A phenylalanine on a strand of ribosomal protein S10, from an unclassified Nitzschia, marks the site where this nanobody sits. Hydrophobic strand residues lie around it, and a loop bearing serines and a lysine runs alongside. Every structure and binding effect described here is predicted by computation, and none is measured in a laboratory.

Target: MEEIIVNRVRVRIESYNHRSLNFAQKYIINTLKISSKILFINLISLPMTKKIYCVLRSPHVDKDSREHFEIRTHKRILDIYYNSKFNIVNFFDFINLNLSPEIFFRVIAI

Starting binder: QVQLQESGGGLVQPGGSLRLSCAASGSIDVIMLMGWYRQAPGKQREQVATINAWGHTDYADSVKGRFTISRDNAKNTVYLQMNSLKPEDTAVYYCNAIFLDRNGSVDNSWGQGTQVTVSS

The two are predicted to dock like this:
Amino acid sequence: MEEIIVNRVRVRIESYNHRSLNFAQKYIINTLKISSKILFINLISLPMTKKIYCVLRSPHVDKDSREHFEIRTHKRILDIYYNSKFNIVNFFDFINLNLSPEIFFRVIAI
Amino acid sequence: QVQLQESGGGLVQPGGSLRLSCAASGSIDVIMLMGWYRQAPGKQREQVATINAWGHTDYADSVKGRFTISRDNAKNTVYLQMNSLKPEDTAVYYCNAIFLDRNGSVDNSWGQGTQVTVSS
Repeated sequence: MEEIIVNRVRVRIESYNHRSLNFAQKYIINTLKISSKILFINLISLPMTKKIYCVLRSPHVDKDSREHFEIRTHKRILDIYYNSKFNIVNFFDFINLNLSPEIFFRVIAI
Repeated sequence: QVQLQESGGGLVQPGGSLRLSCAASGSIDVIMLMGWYRQAPGKQREQVATINAWGHTDYADSVKGRFTISRDNAKNTVYLQMNSLKPEDTAVYYCNAIFLDRNGSVDNSWGQGTQVTVSS
């Protein structure tokens, strides 16, 4: 009897643009769902992070002249469980070509 | 520990119908794949039909159009509707589940099997 061997891979996607991240998430999941060799996908939304930067507003305005800018990073994790016969590397290559440049995509082993 | 309970097998005439059921119980987080396999005397066990977590089905060529797999997520139960049965369908039918347990480990479980006999 041949048993199905199940592999797991973790994918992390991040973006400064919440709407772009939502679109990328849906695109990845829907593309994966086309194949019967994808068994389960677990989605984990991570807390947003922000970094605050302090810059001077103008060189001629010294009093109370500091401005604060923030950059927010939105984050998602996808745990993909798949039949070992599925070519996950081919899928990642395909996705990498089709994702918006605003999306940081990386694969975390196991 | 996960247990699979099959039911619905029996004797049926050619052209008849049977509905198999398989209920999963135990320490389960998610059932990722459920399905039916069969083993005829003197043959290797073969896949009949599987259904994954979002309902994507896969059928052996020999049963396409005659068998339908479905699942009830509320009951952790999978069904196999077998129509237009042929003597070649005679076998022991086994339920299988691939799941995540509550510790996050991937595991599988098999049922005890239920006999399906198609004979005039």

Numbering runs sequentially along each chain, without an antibody numbering scheme. The phenylalanine is target F40, initially touched by binder V30 and M32 in CDR1 and W54 in CDR2. CDR2 also follows the target's S35–I38 loop, while CDR3 covers target I4, V6 and Y81. Each step edits the best design so far and is compared with it.

## Step 1: D58→R/L100→M

If D58→R/L100→M were made, binding would probably be severely compromised. Binder D58 originally grazes target S36, and L100 in CDR3 rests against target Y81. The variant has no reliable pose, so its contacts cannot be read. Arginine near target K37 might suffer charge repulsion, but the methionine could also be responsible.

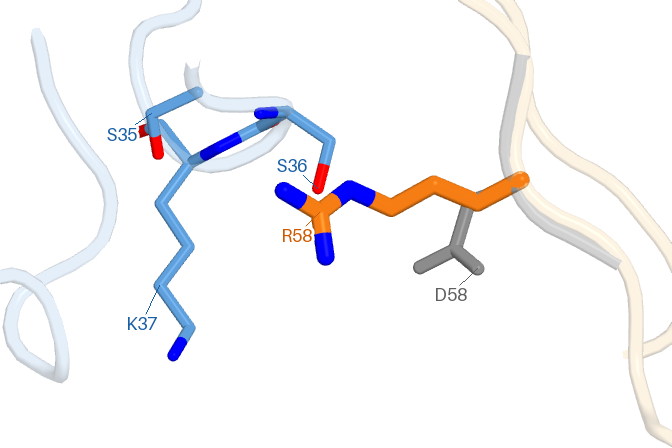
D58→R near target S35, S36 and K37, with the variant laid onto the earlier pose, the old side chain gray, the new one orange and target residues blue. Throughout, dashed lines are the polar contacts of just the one model drawn; only those that persist from model to model count as bonds in the text.

## Step 2: L33→Y/L100→M

L33→Y/L100→M on the binder: predicted binding goes down. Binder L33 in CDR1 normally meets target L39, and a tyrosine may be too bulky there. Again the placement is uncertain, and because both variants so far carry M100, neither reveals its partner edit's effect. The starting design stays.

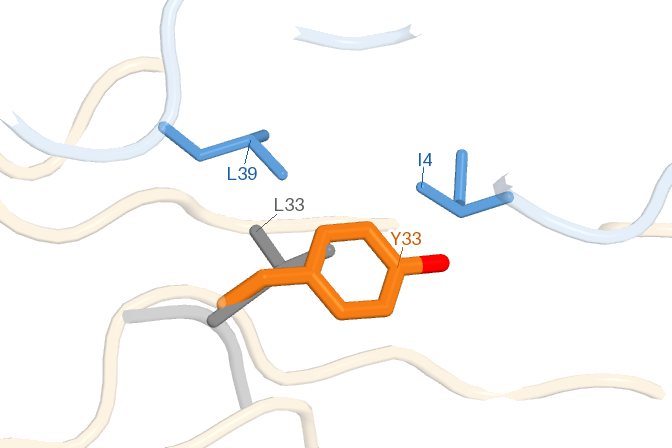
L33→Y beside target I4 and L39.

## Step 3: H56→N/V106→I

For H56→N/V106→I, the model expects binding to rise. Binder H56 hydrogen-bonds to the backbone of target I34 and touches S36. Asparagine keeps both and adds a bond to the backbone of target K33, suggesting that its compact amide suits this helix end. Binder I106 covers target V6 and Y81 as valine did, with an extra carbon. Either edit could supply the gain, and both are carried forward.

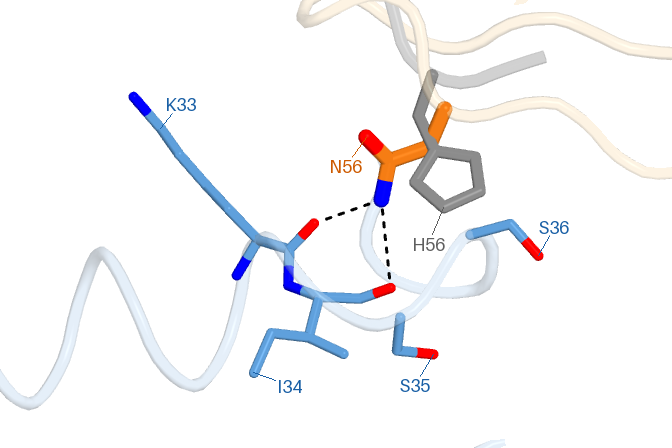
H56→N beside target K33, I34, S35 and S36.

## Step 4: T57→P

Variant T57→P is predicted to bind about as well as the best design so far. Either residue at this CDR2 position only brushes target S36. Binder Q44 gains a bond to the backbone of target M1, while W110 leaves M1 and N56 loses its bond to target I34. These shifts may cancel, and the edit is not kept.

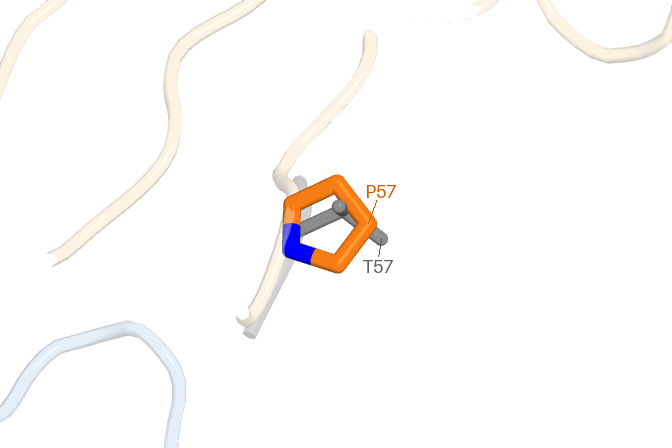
T57→P, with no target residue close enough to draw.

## Step 5: A53→G/L100→W

Predicted binding after A53→G/L100→W deteriorates. Glycine gives up binder A53's faint touch on target L39 and F40. W100 lies against target F40 and Y81, as leucine now does. Binder L33 gains target I4 and N56 gains S35, but I106 loses V6, W110 loses M1 and N56 loses its I34 bond. The large indole may displace its neighbours, or glycine may loosen CDR2.

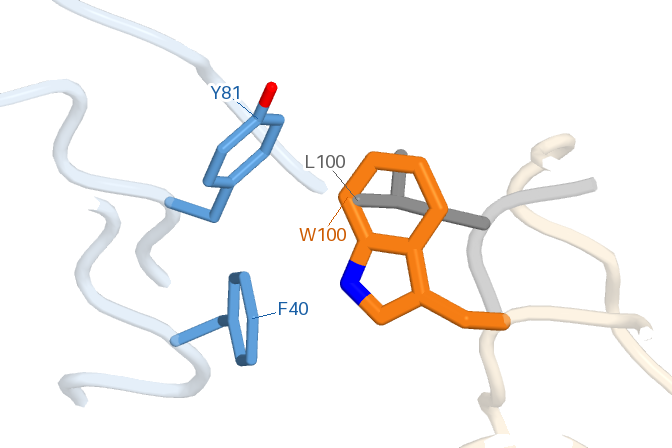
L100→W beside target F40 and Y81.

## Step 6: N56→R/I98→M

With N56→R/I98→M, binding would probably weaken. Binder R56 retains the bond to target K33's backbone and the contact with S36, but drops the bond to I34. In CDR3, M98 covers target I4 and V6 just as isoleucine does. Both replacements are longer and more flexible, so they may cost more to hold in place.

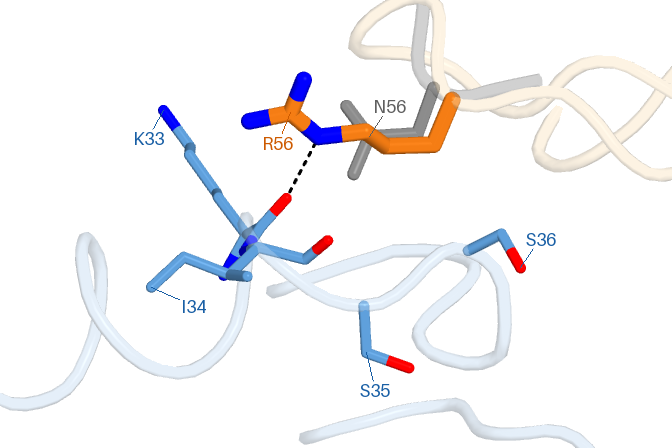
N56→R beside target K33, I34, S35 and S36.

## Step 7: N56→G/I106→F

N56→G/I106→F on the binder: computed binding falls. Without a side chain, binder position 56 loses its bonds to target K33 and I34 and its contact with S36. F106 still meets target V6 and Y81. The missing amide is the more visible explanation, though a poorly fitting ring cannot be excluded.

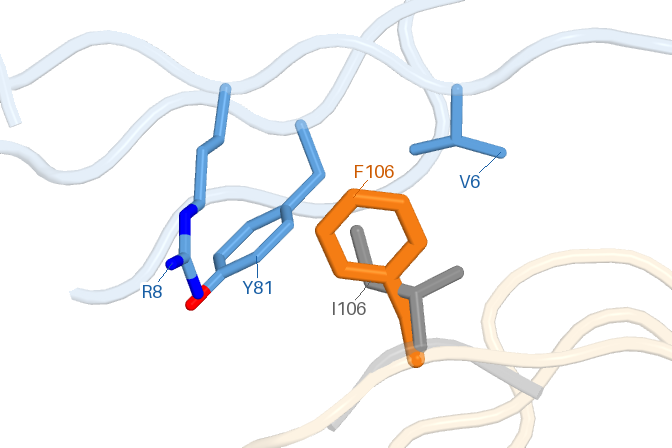
I106→F beside target V6, R8 and Y81.

## Step 8: W54→Y

For W54→Y, the model expects stronger binding. Binder W54 spreads across target K33 and I38 through I41. Tyrosine gives up I38 and L39, stays against K33, F40 and I41, and adds a hydrogen bond to the I41 backbone. Binder N56 loses its I34 bond, yet the edit is favorable on its own and is kept. An aromatic ring that can also bond to the strand's backbone seems more useful here than a broader ring.

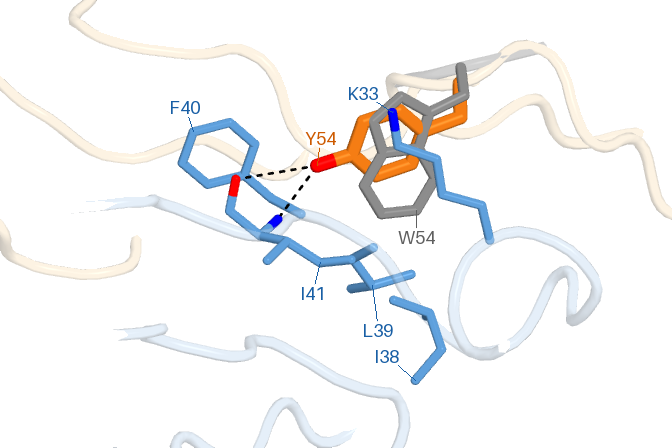
W54→Y beside target K33, I38, L39, F40 and I41.

## Step 9: M32→I/N56→D

Variant M32→I/N56→D behaves in the model as a much weaker binder, with no dependable pose. Before the edits, binder M32 spans target L39, F40 and Y81, and N56 bonds to target K33's backbone. Branched isoleucine may lack methionine's reach, and aspartate cannot donate a side-chain hydrogen bond to a backbone carbonyl. Either could explain the loss.

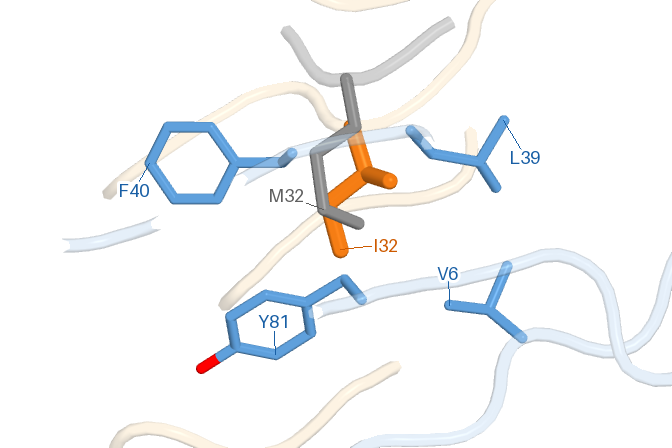
M32→I beside target V6, L39, F40 and Y81.

## Step 10: Y54→T/L100→W

Modelled binding after Y54→T/L100→W deteriorates sharply. Threonine has no lasting target contact, forfeiting binder Y54's packing and backbone bond. The nanobody adopts a different pose: W100 leaves target F40 and Y81 for target T31, L32, I34, S35, F86 and F91, bonding to T31's backbone. These new contacts evidently do not make up for the original arrangement.

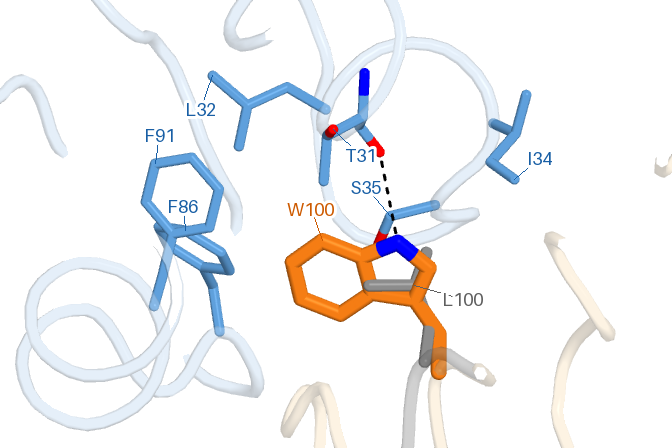
L100→W among target T31, L32, I34, S35, F86 and F91, with the old binder laid onto the new pose.

## Step 11: L33→V/T57→P

If L33→V/T57→P were made, binding would probably be little changed. Binder V33 keeps leucine's contact with target L39 and adds I4, while P57 again only grazes target S36. Binder N52 gains target L39, and W110 gains E3. The extra contacts bring no clear benefit, so the edits are set aside, though a smaller aliphatic residue appears tolerable at position 33.

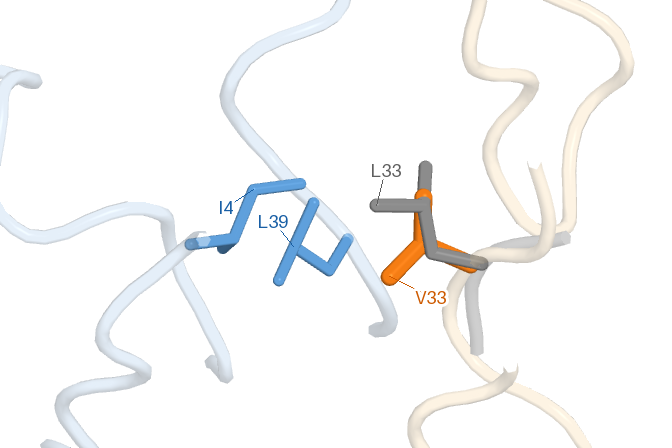
L33→V beside target I4 and L39.

## Step 12: L100→Y/I106→M

L100→Y/I106→M on the binder: predicted binding drops steeply. Binder Y100 touches and hydrogen-bonds to target Y81 but loses leucine's contact with F40. M106 keeps target V6 and Y81, while binder I98 comes away from I4. A new hydrogen bond may be poor compensation for disturbing CDR3's hydrophobic fit.

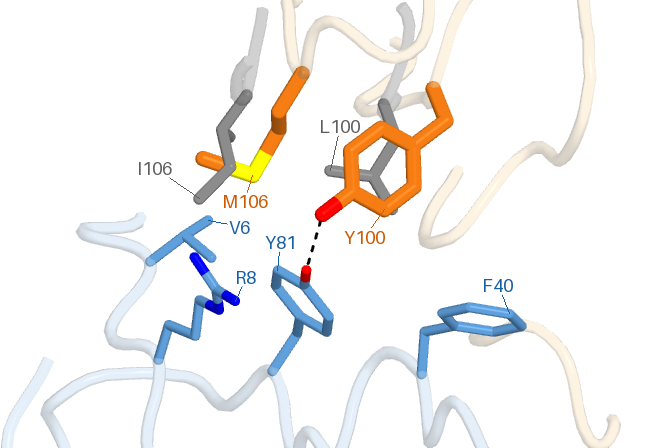
I106→M and L100→Y beside target V6, R8, F40 and Y81.

## Step 13: S105→D

For S105→D, the model expects binding to hold. Neither serine nor aspartate at this CDR3 position makes a persistent target contact, so the added charge apparently has no partner. The edit is not kept.

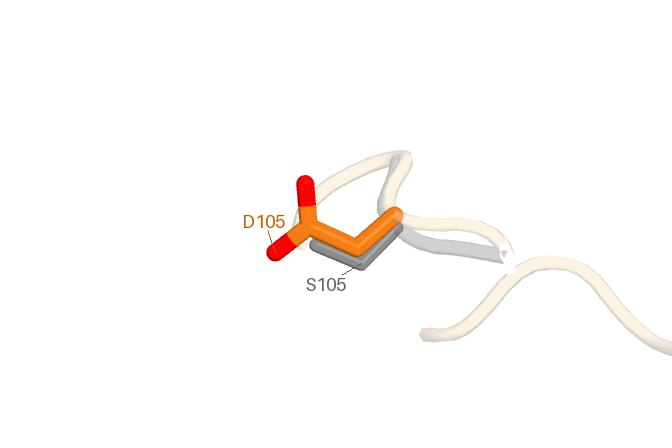
S105→D, with no target residue near enough to show.

## Step 14: N56→Y/L100→G

Variant N56→Y/L100→G is predicted to be a far poorer binder. Binder Y56 leans on target K33 and I34 but gives up asparagine's backbone bond and S36 contact. Glycine abandons target F40 and Y81. Binder I98 picks up target L39, while Y54 stops packing against I41. With both CDR2 and CDR3 disturbed, the blame cannot be divided.

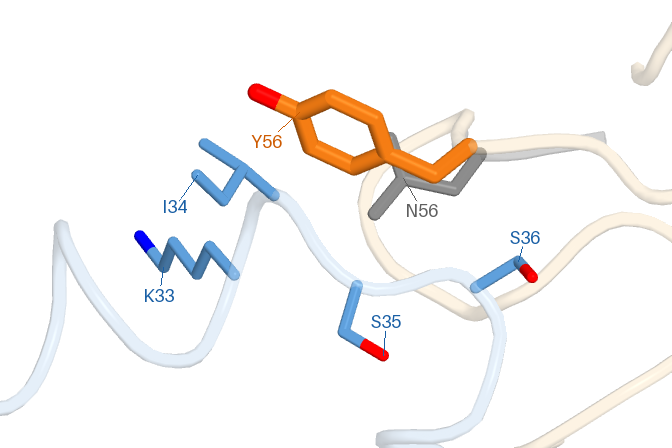
N56→Y beside target K33, I34, S35 and S36.

## Step 15: A53→I/D58→E

Predicted binding after A53→I/D58→E improves. Binder I53 settles against target F40, which alanine hardly reached. Glutamate, one carbon longer than aspartate, turns a glancing touch on target S36 into packing and a hydrogen bond, and forms a salt bridge with target K37. Each edit seems to close a gap with matching chemistry, although their shares are unknown. Both are carried forward.

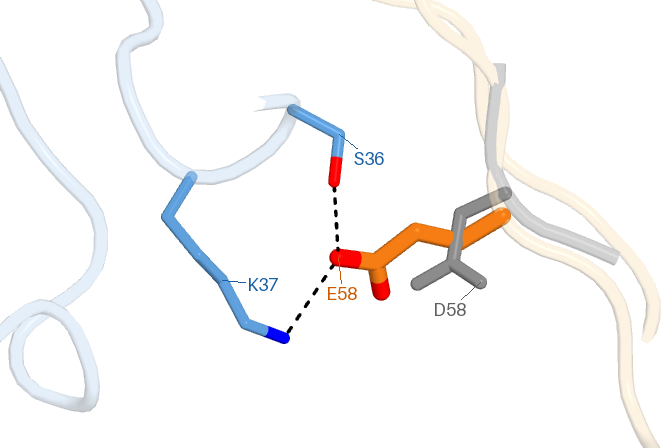
D58→E beside target S36 and K37.

## Step 16: N52→Y/I98→L

With N52→Y/I98→L, binding would probably be compromised. Binder Y52 trades asparagine's bond to target I38's backbone for packing against S36 and L39. L98 keeps target V6 but loses I4. Binder L33 also leaves target L39, and N56 loses its backbone bonds to target K33 and S35. The ring may push CDR2 off the loop, though the leucine could contribute too.

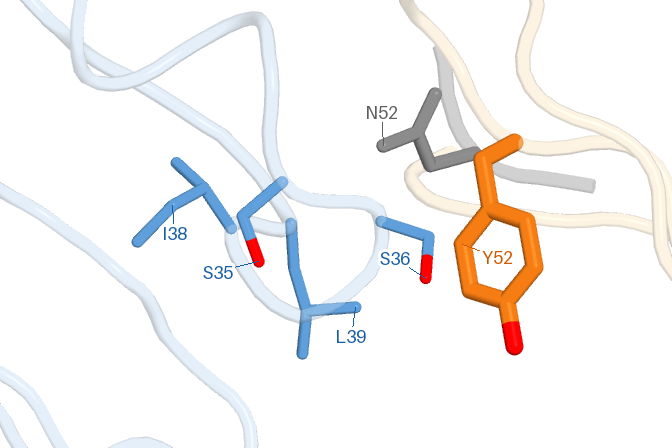
N52→Y beside target S35, S36, I38 and L39.

## What this target wants

The best design overall comes from step 15 and carries A53→I/W54→Y/H56→N/D58→E/V106→I. It is predicted to bind far better than the start, with moderate confidence in the modelled interface.

Final binder: QVQLQESGGGLVQPGGSLRLSCAASGSIDVIMLMGWYRQAPGKQREQVATINIYGNTEYADSVKGRFTISRDNAKNTVYLQMNSLKPEDTAVYYCNAIFLDRNGSIDNSWGQGTQVTVSS

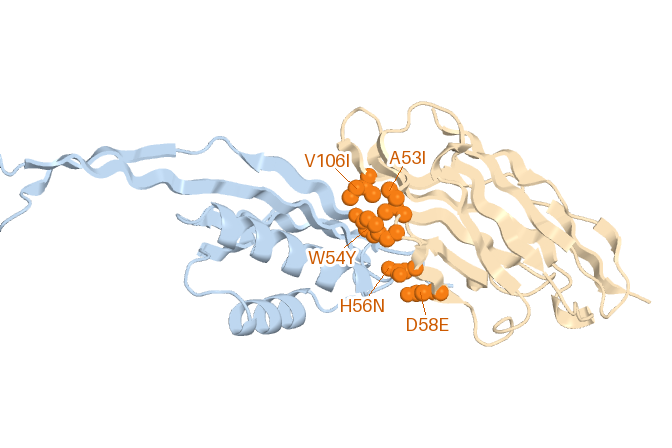
The final complex, with the target pale blue, the binder pale orange and side chains that differ from the start as orange spheres.

Over the target's strands, the predictions favor aliphatic side chains of fitting size. Binder V30, M32, I53 and L100 gather around target F40, with M32 and L100 also reaching Y81. Binder L33 meets target L39, and I98 and I106 cover the patch of target I4, V6 and Y81.

Along the helix end and loop, they favor precise polar contacts from CDR2. Binder N52 bonds to the backbone of target I38, N56 to that of K33 and S35, and E58 pairs with target S36 and K37. Binder Y54 combines packing on target F40 with a bond to I41's backbone, and it is the only gain traced to a single edit.

The predictions argue against replacing binder N52, N56 or L100, shrinking Y54 to threonine, or putting a positive charge at position 58, although all these warnings come from paired edits. The changes tried at binder positions 57 and 105 make little predicted difference.